The target is translation initiation factor IF-3.

Target sequence: MAVNEEIKAKKVRLIDAQGKQMGIFTREKALEIAQNEGLDLVEVAPQANPPVCRILDYGKFKYQLEKKRKKTRKKHASNTLKEIRLSYQIGDHDLQIKVRKVQQFLKEGHRVKLSIRFRGRENIYQEEGKHLLEKVVKEVEDIGKAEAAPSVSGRKMEQYLIPK

Starting nanobody (both chains numbered sequentially): QVQLQESGGGLVQAGGSLRLSCTYSGQGAVVYFLGWFRQAPGKERETVATIFEIDDVTQYADAVKGRFTISRDNAKDTVYLEMNSLKPEDTAVYYCASTYLDSRGRQGSNWGQGTQVTVSS

Computed backbone of the complex, before any changes:
């Protein structure tokens, strides 16, 4: 973002601190106006012809943009993909811990990937892995649903859940 | 980067009205400037109306003051141009544009594809 002396355009469309359209000025005159008010000249639309510049407090403007960016990041984070890894040999106690995590993520609005990885000859236990995934899906069915049946690729079995 | 899509252009009689829409979207971007621009055949692209997202300050070209209104709906990520009392001189391709900060805090800008507005006498 070009500010004050960083602005390269010879002429600019100027908007003052109160939002008044001032018209087209040379960069030098526009900068003089901003300086006389103790403010900054900011190139807010470089793609326009001539570029649009606004007189404002640049520090305050940056702060407002950062606040808005943080709100946008929070919105995106609430729709992220979470992964829960399971062992096909998981005991019932440890399984309930995982189910509670899945429930928490679904309640928060996340998509959840359940995954089981088989090692060596463990890939012959795919039927047990399928039953485990079915059990998890049933235990969270009040707040989530499977997108599709479990998929197997190589030594991995995966299933995606979404909030209801 | 922010993507923009215009709609609502068409053929209208002089004195008529049209409403243009522009939907914008972008991963992790912060949009802070939106504008409508137009380009008539054989002419350079010109500013029609602008709006700042931070304080809703609007600006209009002299040729459209009192006839056009820019507005936005943050819930729908959409900016509008309400065009009333249309004249043949308003015939142009109308473009939506934005200025934004990307996910790394760098300034970016982009244009839509444009929508044709034709005003017949």
């Amino acid at each position: 973002m070009a500010v004050n002396e960083e602005i390269k355009a010879k002429k600019v469309r100027l908007i003052d601190a109160q939002g008044k359209q001032m018209g087209i000025f040379t960069r030098e005159k526009a900068l003089e106006i901003a300086q006389n008010e103790g403010l900054d000249l900011v190139e807010v639309a470089p793609q326009a012809n001539p570029p649009v510049c606004r007189i404002l407090d640049y520090g305050k403007f940056k702060y407002q943009l950062e606040k808005k960016r943080k709100k946008t990041r929070k919105k995106h984070a609430s729709n992220t993909l979470k992964e829960i890894r399971l062992s096909y040999q998981i005991g019932d106690h440890d399984l309930q811990i995982k189910v509670r995590k899945v429930q928490q993520f679904l309640k928060e609005g996340h998509r959840v990937k359940l995954s089981i990885r088989f090692r060596g000859r463990e890939n012959i236990y795919q039927e047990e892995g399928k039953h485990l995934l079915e059990k998890v899906v049933k235990e969270v069915e009040d707040i989530g649903k499977a997108e599709a049946a479990p998929s197997v690729s190589g030594r991995k079995m995966e299933q995606y859940l979404i909030p209801k | 980067q922010v993507q923009l899509q215009e709609s609502g252009g068409g053929l209208v009689q002089a004195g008529g009205s049209l409403r243009l829409s522009c939907t914008y979207s972008g991963q992790g971007a912060v949009v802070y400037f939106l504008g409508w621009f137009r380009q008539a055949p054989g002419k350079e692209r010109e500013t029609v109306a602008t709006i700042f997202e931070i304080d809703d300050v609007t600006q209009y070209a002299d040729a459209v003051k009192g006839r056009f209104t820019i507005s936005r709906d943050n819930a729908k990520d959409t900016v509008y141009l309400e065009m009333n009392s249309l004249k043949p001189e308003d015939t142009a391709v109308y473009y939506c544009a934005s200025t934004y900060l990307d996910s790394r805090g760098r300034q970016g800008s982009n244009w839509g594809q444009g929508t044709q507005v034709t005003v017949s006498s």

All structures and binding outcomes here are computed from models of the complex, not measured.

## Mutant 1: D55T, L101N

With D55T and L101N, the binder likely ranks far below the starting design. In CDR2, T55 keeps only a hydrogen bond where D55 forms a salt bridge with target R54. In CDR3, polar N101 hardly reaches target L65, against which L101 packs. Either loss could explain the drop, and neither mutation is kept.

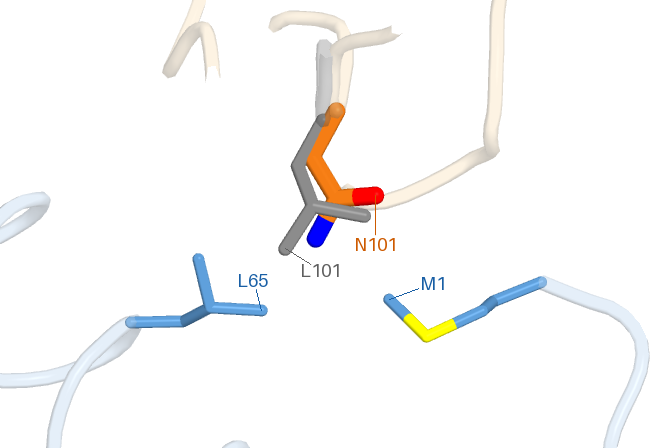
L101N beside target M1 and L65, with the old side chain gray, the new one orange and target residues blue. Throughout, dashed lines are the polar contacts of just the one model drawn; the text follows the consensus of the predictions, so the two can differ.

## Mutant 2: E53D, G105N, S109G

According to the structural model, E53D, G105N and S109G leave binding essentially unaffected. The shorter D53 in CDR2 still pairs with target K68. In CDR3, N105 adds a hydrogen bond to target R69, while G109 gives up most contact with target Q47. Gain and loss may cancel, and the starting design remains the current lead.

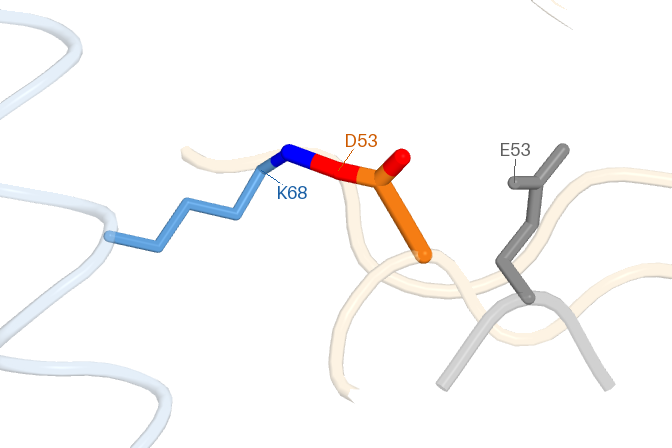
E53D beside target K68.

## Mutant 3: F33L, V57S

F33L and V57S push predicted binding upward. In CDR1, L33 still rests on target V44 and A45 but no longer reaches V52. In CDR2, S57 stays against target G19 and hydrogen-bonds to target R54, where valine only packs. A small hydroxyl plausibly suits that charged neighbor, though neither mutation is tested alone. This mutant becomes the current lead.

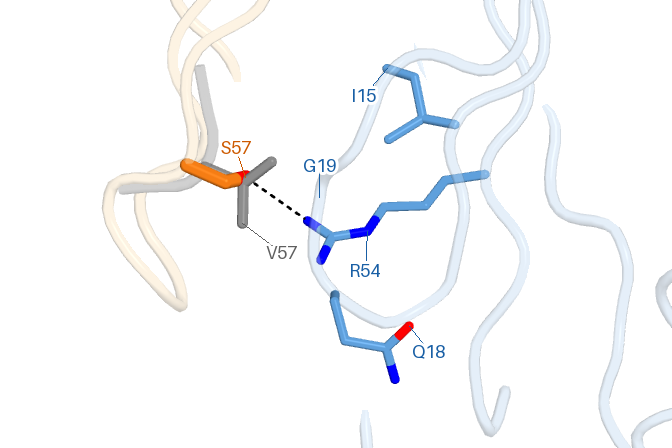
V57S among target I15, Q18, G19 and R54.

## Mutant 4: G28D, Y32F, S109G

With G28D, Y32F and S109G, computed binding comes out weaker than for the current lead. In CDR1, D28 gains a salt bridge to target R73 and a backbone hydrogen bond to target R69, and F32 keeps tyrosine's packing partners. However, G109 only grazes target Q47, binder F52 leaves target I15, and binder Q59 loses its bond to the target G19 backbone. These losses may outweigh the gains.

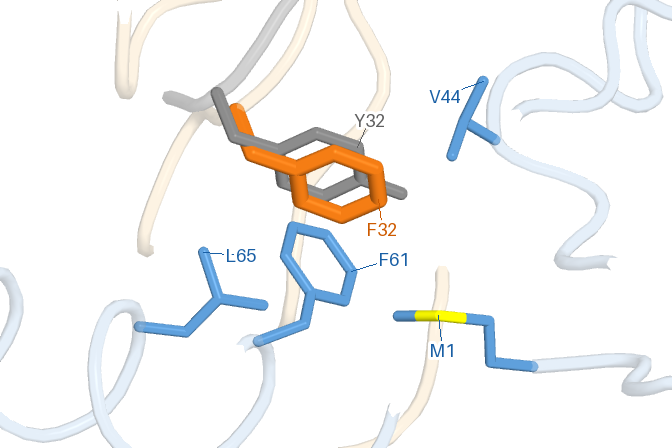
Y32F among target M1, V44, F61 and L65.

## Mutant 5: G28D, G105N, S109G

If the binder acquires G28D, G105N and S109G, the complex is expected to be more stable. D28 again engages target R69 and R73, and N105 hydrogen-bonds to R69, where the glycines offer little. Acidic and polar groups seem to suit this basic helix. Contact with target Q47 fades at G109, but binder Y32 gains a hydrogen bond to the target V44 backbone. All three mutations enter the current lead.

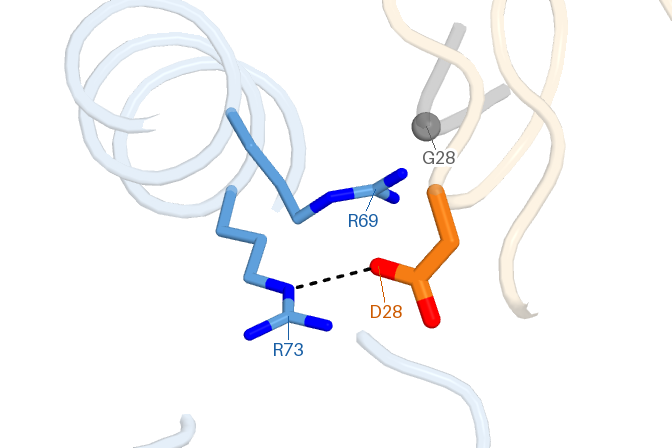
G28D beside target R69 and R73.

## Mutant 6: I54L, S57H, T99S, N110F

The mutations are I54L, S57H, T99S and N110F, and the predicted hold on the target is far looser. L54 adds target L65 and K68 to its packing partners, S99 gains hydrogen bonds to target V44 and Q47, and position 110 stays without lasting contact. H57 trades serine's bond to target R54 for one to the target Q18 backbone. That trade may contribute, as may contacts lost with target I15 and Q21.

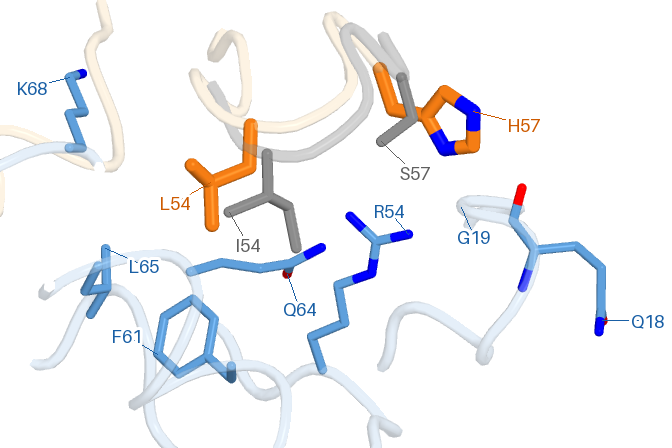
I54L and S57H with target Q18, G19, R54, F61, Q64, L65 and K68.

## Mutant 7: A29D, Y32F

With A29D and Y32F, the binder likely ranks far below the current lead. A29 brushes target R69 and T72, whereas D29 finds no stable partner, so an acid near this helix is apparently not enough. F32 retains the packing but loses tyrosine's hydrogen bond to target V44. Bonds from binder Q59 and Q107 to the target backbone also disappear.

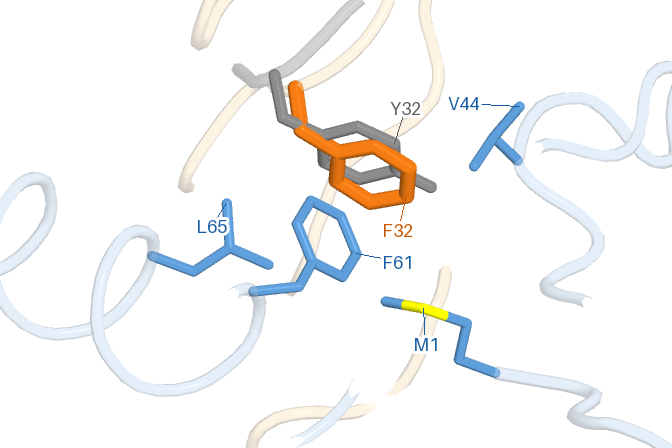
Y32F with target M1, V44, F61 and L65.

## Mutant 8: Y32F, E53D

In the structural model, Y32F and E53D sharply decrease binding. D53 keeps the salt bridge to target K68 and also packs against it. As in mutant 7, however, binder positions 32, 59 and 107 lose their hydrogen bonds to the target backbone, a possible shared cause. Mutant 5 remains the current lead.

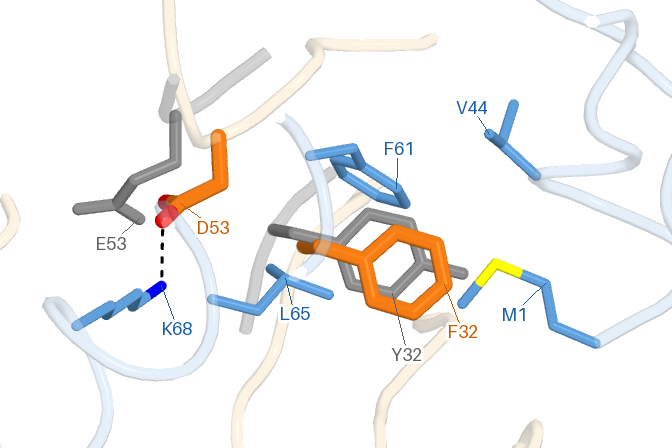
Y32F and E53D with target M1, V44, F61, L65 and K68.

## Mutant 9: V30T, D55E

V30T and D55E push predicted binding steeply downward. In CDR1, T30 stays against target K68 and R69 but loses target L65, which probably prefers nonpolar valine. E55 preserves the salt bridge to target R54, though its extra length may shift the loop. The backbones of binder D28 and D102 also release target R69.

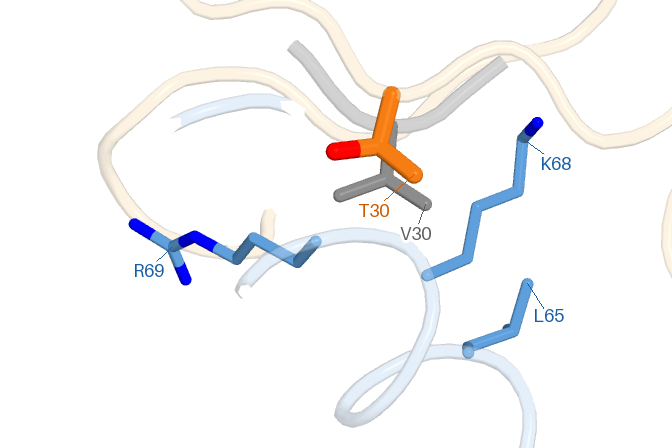
V30T beside target L65, K68 and R69.

## Mutant 10: S57T, L101S

With S57T and L101S, modelled binding comes out much weaker than for the current lead. Despite its hydroxyl, T57 loses the bond to target R54. S101 exchanges packing on target L65 for hydrogen bonds to target R69, and binder D28 loses its salt bridge to target R73. As in mutant 1, a polar residue seems a poor substitute for L101.

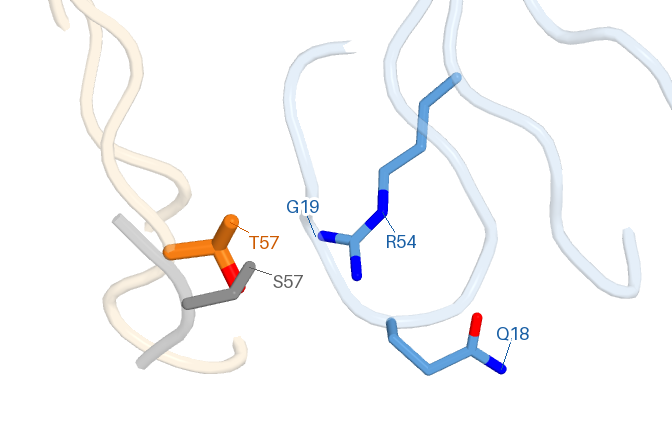
S57T beside target Q18, G19 and R54.

## Mutant 11: S57G, D102F

If the binder takes on S57G and D102F, the complex is predicted to be far less stable. Without a side chain, G57 loses both target G19 and R54. F102 keeps the bond to target R69, which uses the binder's backbone, but removes a negative charge near that arginine. Either mutation could be costly.

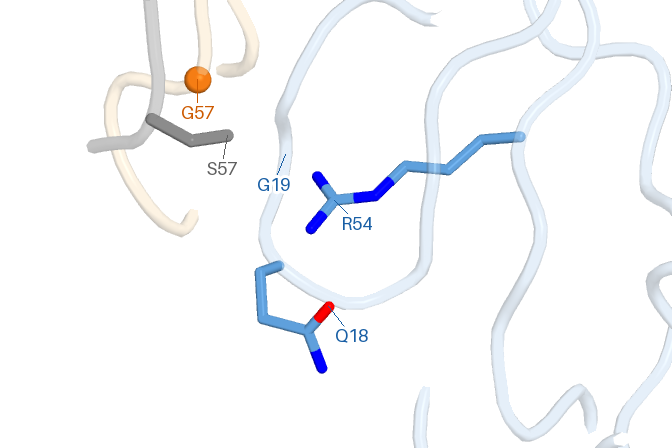
S57G beside target Q18, G19 and R54.

## Mutant 12: E53D, S57E, T58V, D102W

The mutations are E53D, S57E, T58V and D102W, and the computed grip on the target is much looser. D53 still pairs with target K68, and position 58 still only skims target G19. E57 lies against target R54 without forming a salt bridge or serine's hydrogen bond. Bulky W102 loses the backbone bond to target R69, and binder D28 loses its bonds to target R69 and R73, suggesting a poorer fit along the helix.

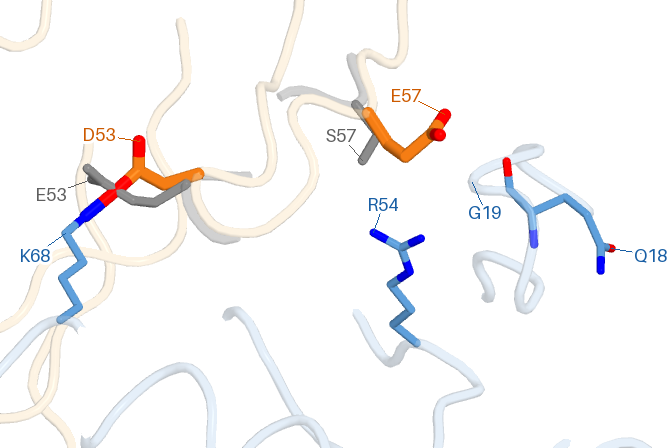
S57E and E53D with target Q18, G19, R54 and K68.

## Mutant 13: Y32F, E53D, A97T, G108L

With Y32F, E53D, A97T and G108L, the binder likely ranks above the current lead. F32 and D53 make the same contacts as in mutant 8, which fares badly on the same background, so the two CDR3 mutations together account for the reversal. T97 hydrogen-bonds to target Q47, where alanine has no lasting contact. It is the likelier contributor, since L108 has no consistent target partner, although leucine could influence loop shape. All four mutations are carried forward.

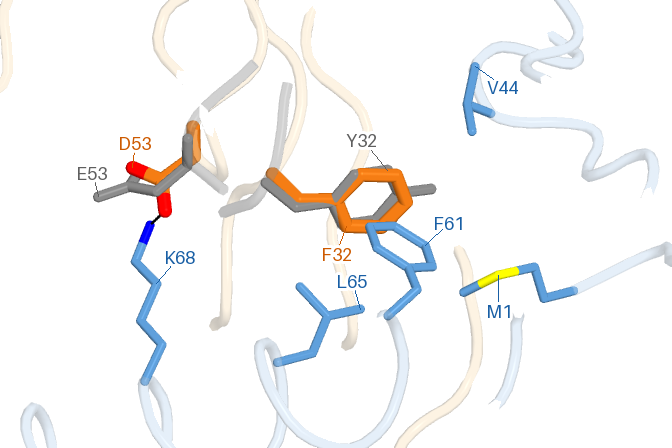
Y32F and E53D among target M1, V44, F61, L65 and K68.

## Mutant 14: F32V, F52L, D53S, L101H

According to the model, F32V, F52L, D53S and L101H greatly decrease binding. The smaller V32 loses target V44, and L52 exchanges target I15 for F61. S53 forfeits the salt bridge to target K68, while H101 leaves target L65 to hydrogen-bond with R69. Binder D28 also loses its salt bridges. Reduced packing and charge pairing probably both matter.

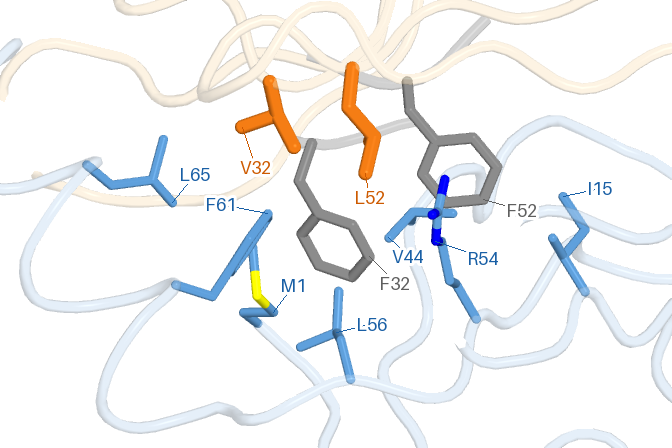
F32V and F52L with target M1, I15, V44, R54, L56, F61 and L65.

## Mutant 15: L33F, F52Y, I54P, S57N

L33F, F52Y, I54P and S57N push predicted binding downward. F33 regains target V52, and N57 bonds to both target R54 and the G19 backbone. However, Y52 swaps target I15 and V44 for L56 and F61, and P54 retains little of isoleucine's packing on target F61 and Q64. The altered CDR2 packing may be responsible, and none of these mutations is kept.

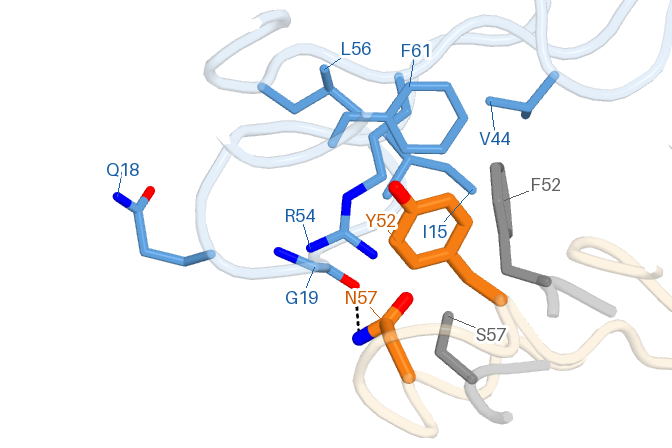
F52Y and S57N with target I15, Q18, G19, V44, R54, L56 and F61.

## Final design

Mutant 13 is the best overall and is predicted to bind far better than the starting design. It carries G28D, Y32F, F33L, E53D, V57S, A97T, G105N, G108L and S109G.

Final sequence: QVQLQESGGGLVQAGGSLRLSCTYSGQDAVVFLLGWFRQAPGKERETVATIFDIDDSTQYADAVKGRFTISRDNAKDTVYLEMNSLKPEDTAVYYCTSTYLDSRNRQLGNWGQGTQVTVSS

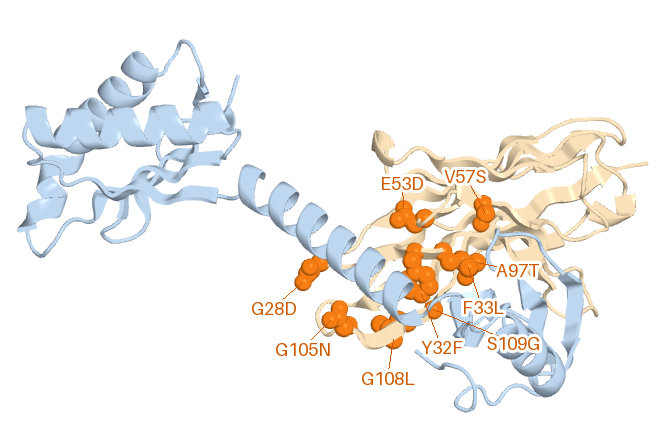
The final complex, with the target pale blue, the binder pale orange and side chains that differ from the start as orange spheres.

Because the mutations come in groups, preferences at single positions are inferred. The predictions favor a hydrophobic center, with an aromatic ring at binder position 32 against target M1, V44, F61 and L65. Around it, binder F52 covers target I15 and V44, binder I54 meets target F61 and Q64, and binder V30 and L101 rest on target L65.

They also favor well-placed acids: binder position 28 for target R69 and R73, position 53 for K68, and position 55 for R54. Compact polar side chains complete the interface, with binder S57 bonding to target R54, binder T97 to target Q47, and binder N105 to target R69.

The predictions disfavor combinations that put polar residues at binder positions 30 or 101, shrink the ring at 32, replace F52, D55 or S57, or put a bulky aromatic at 102. Extra hydrogen bonds do not reliably make up for lost hydrophobic packing or salt bridges.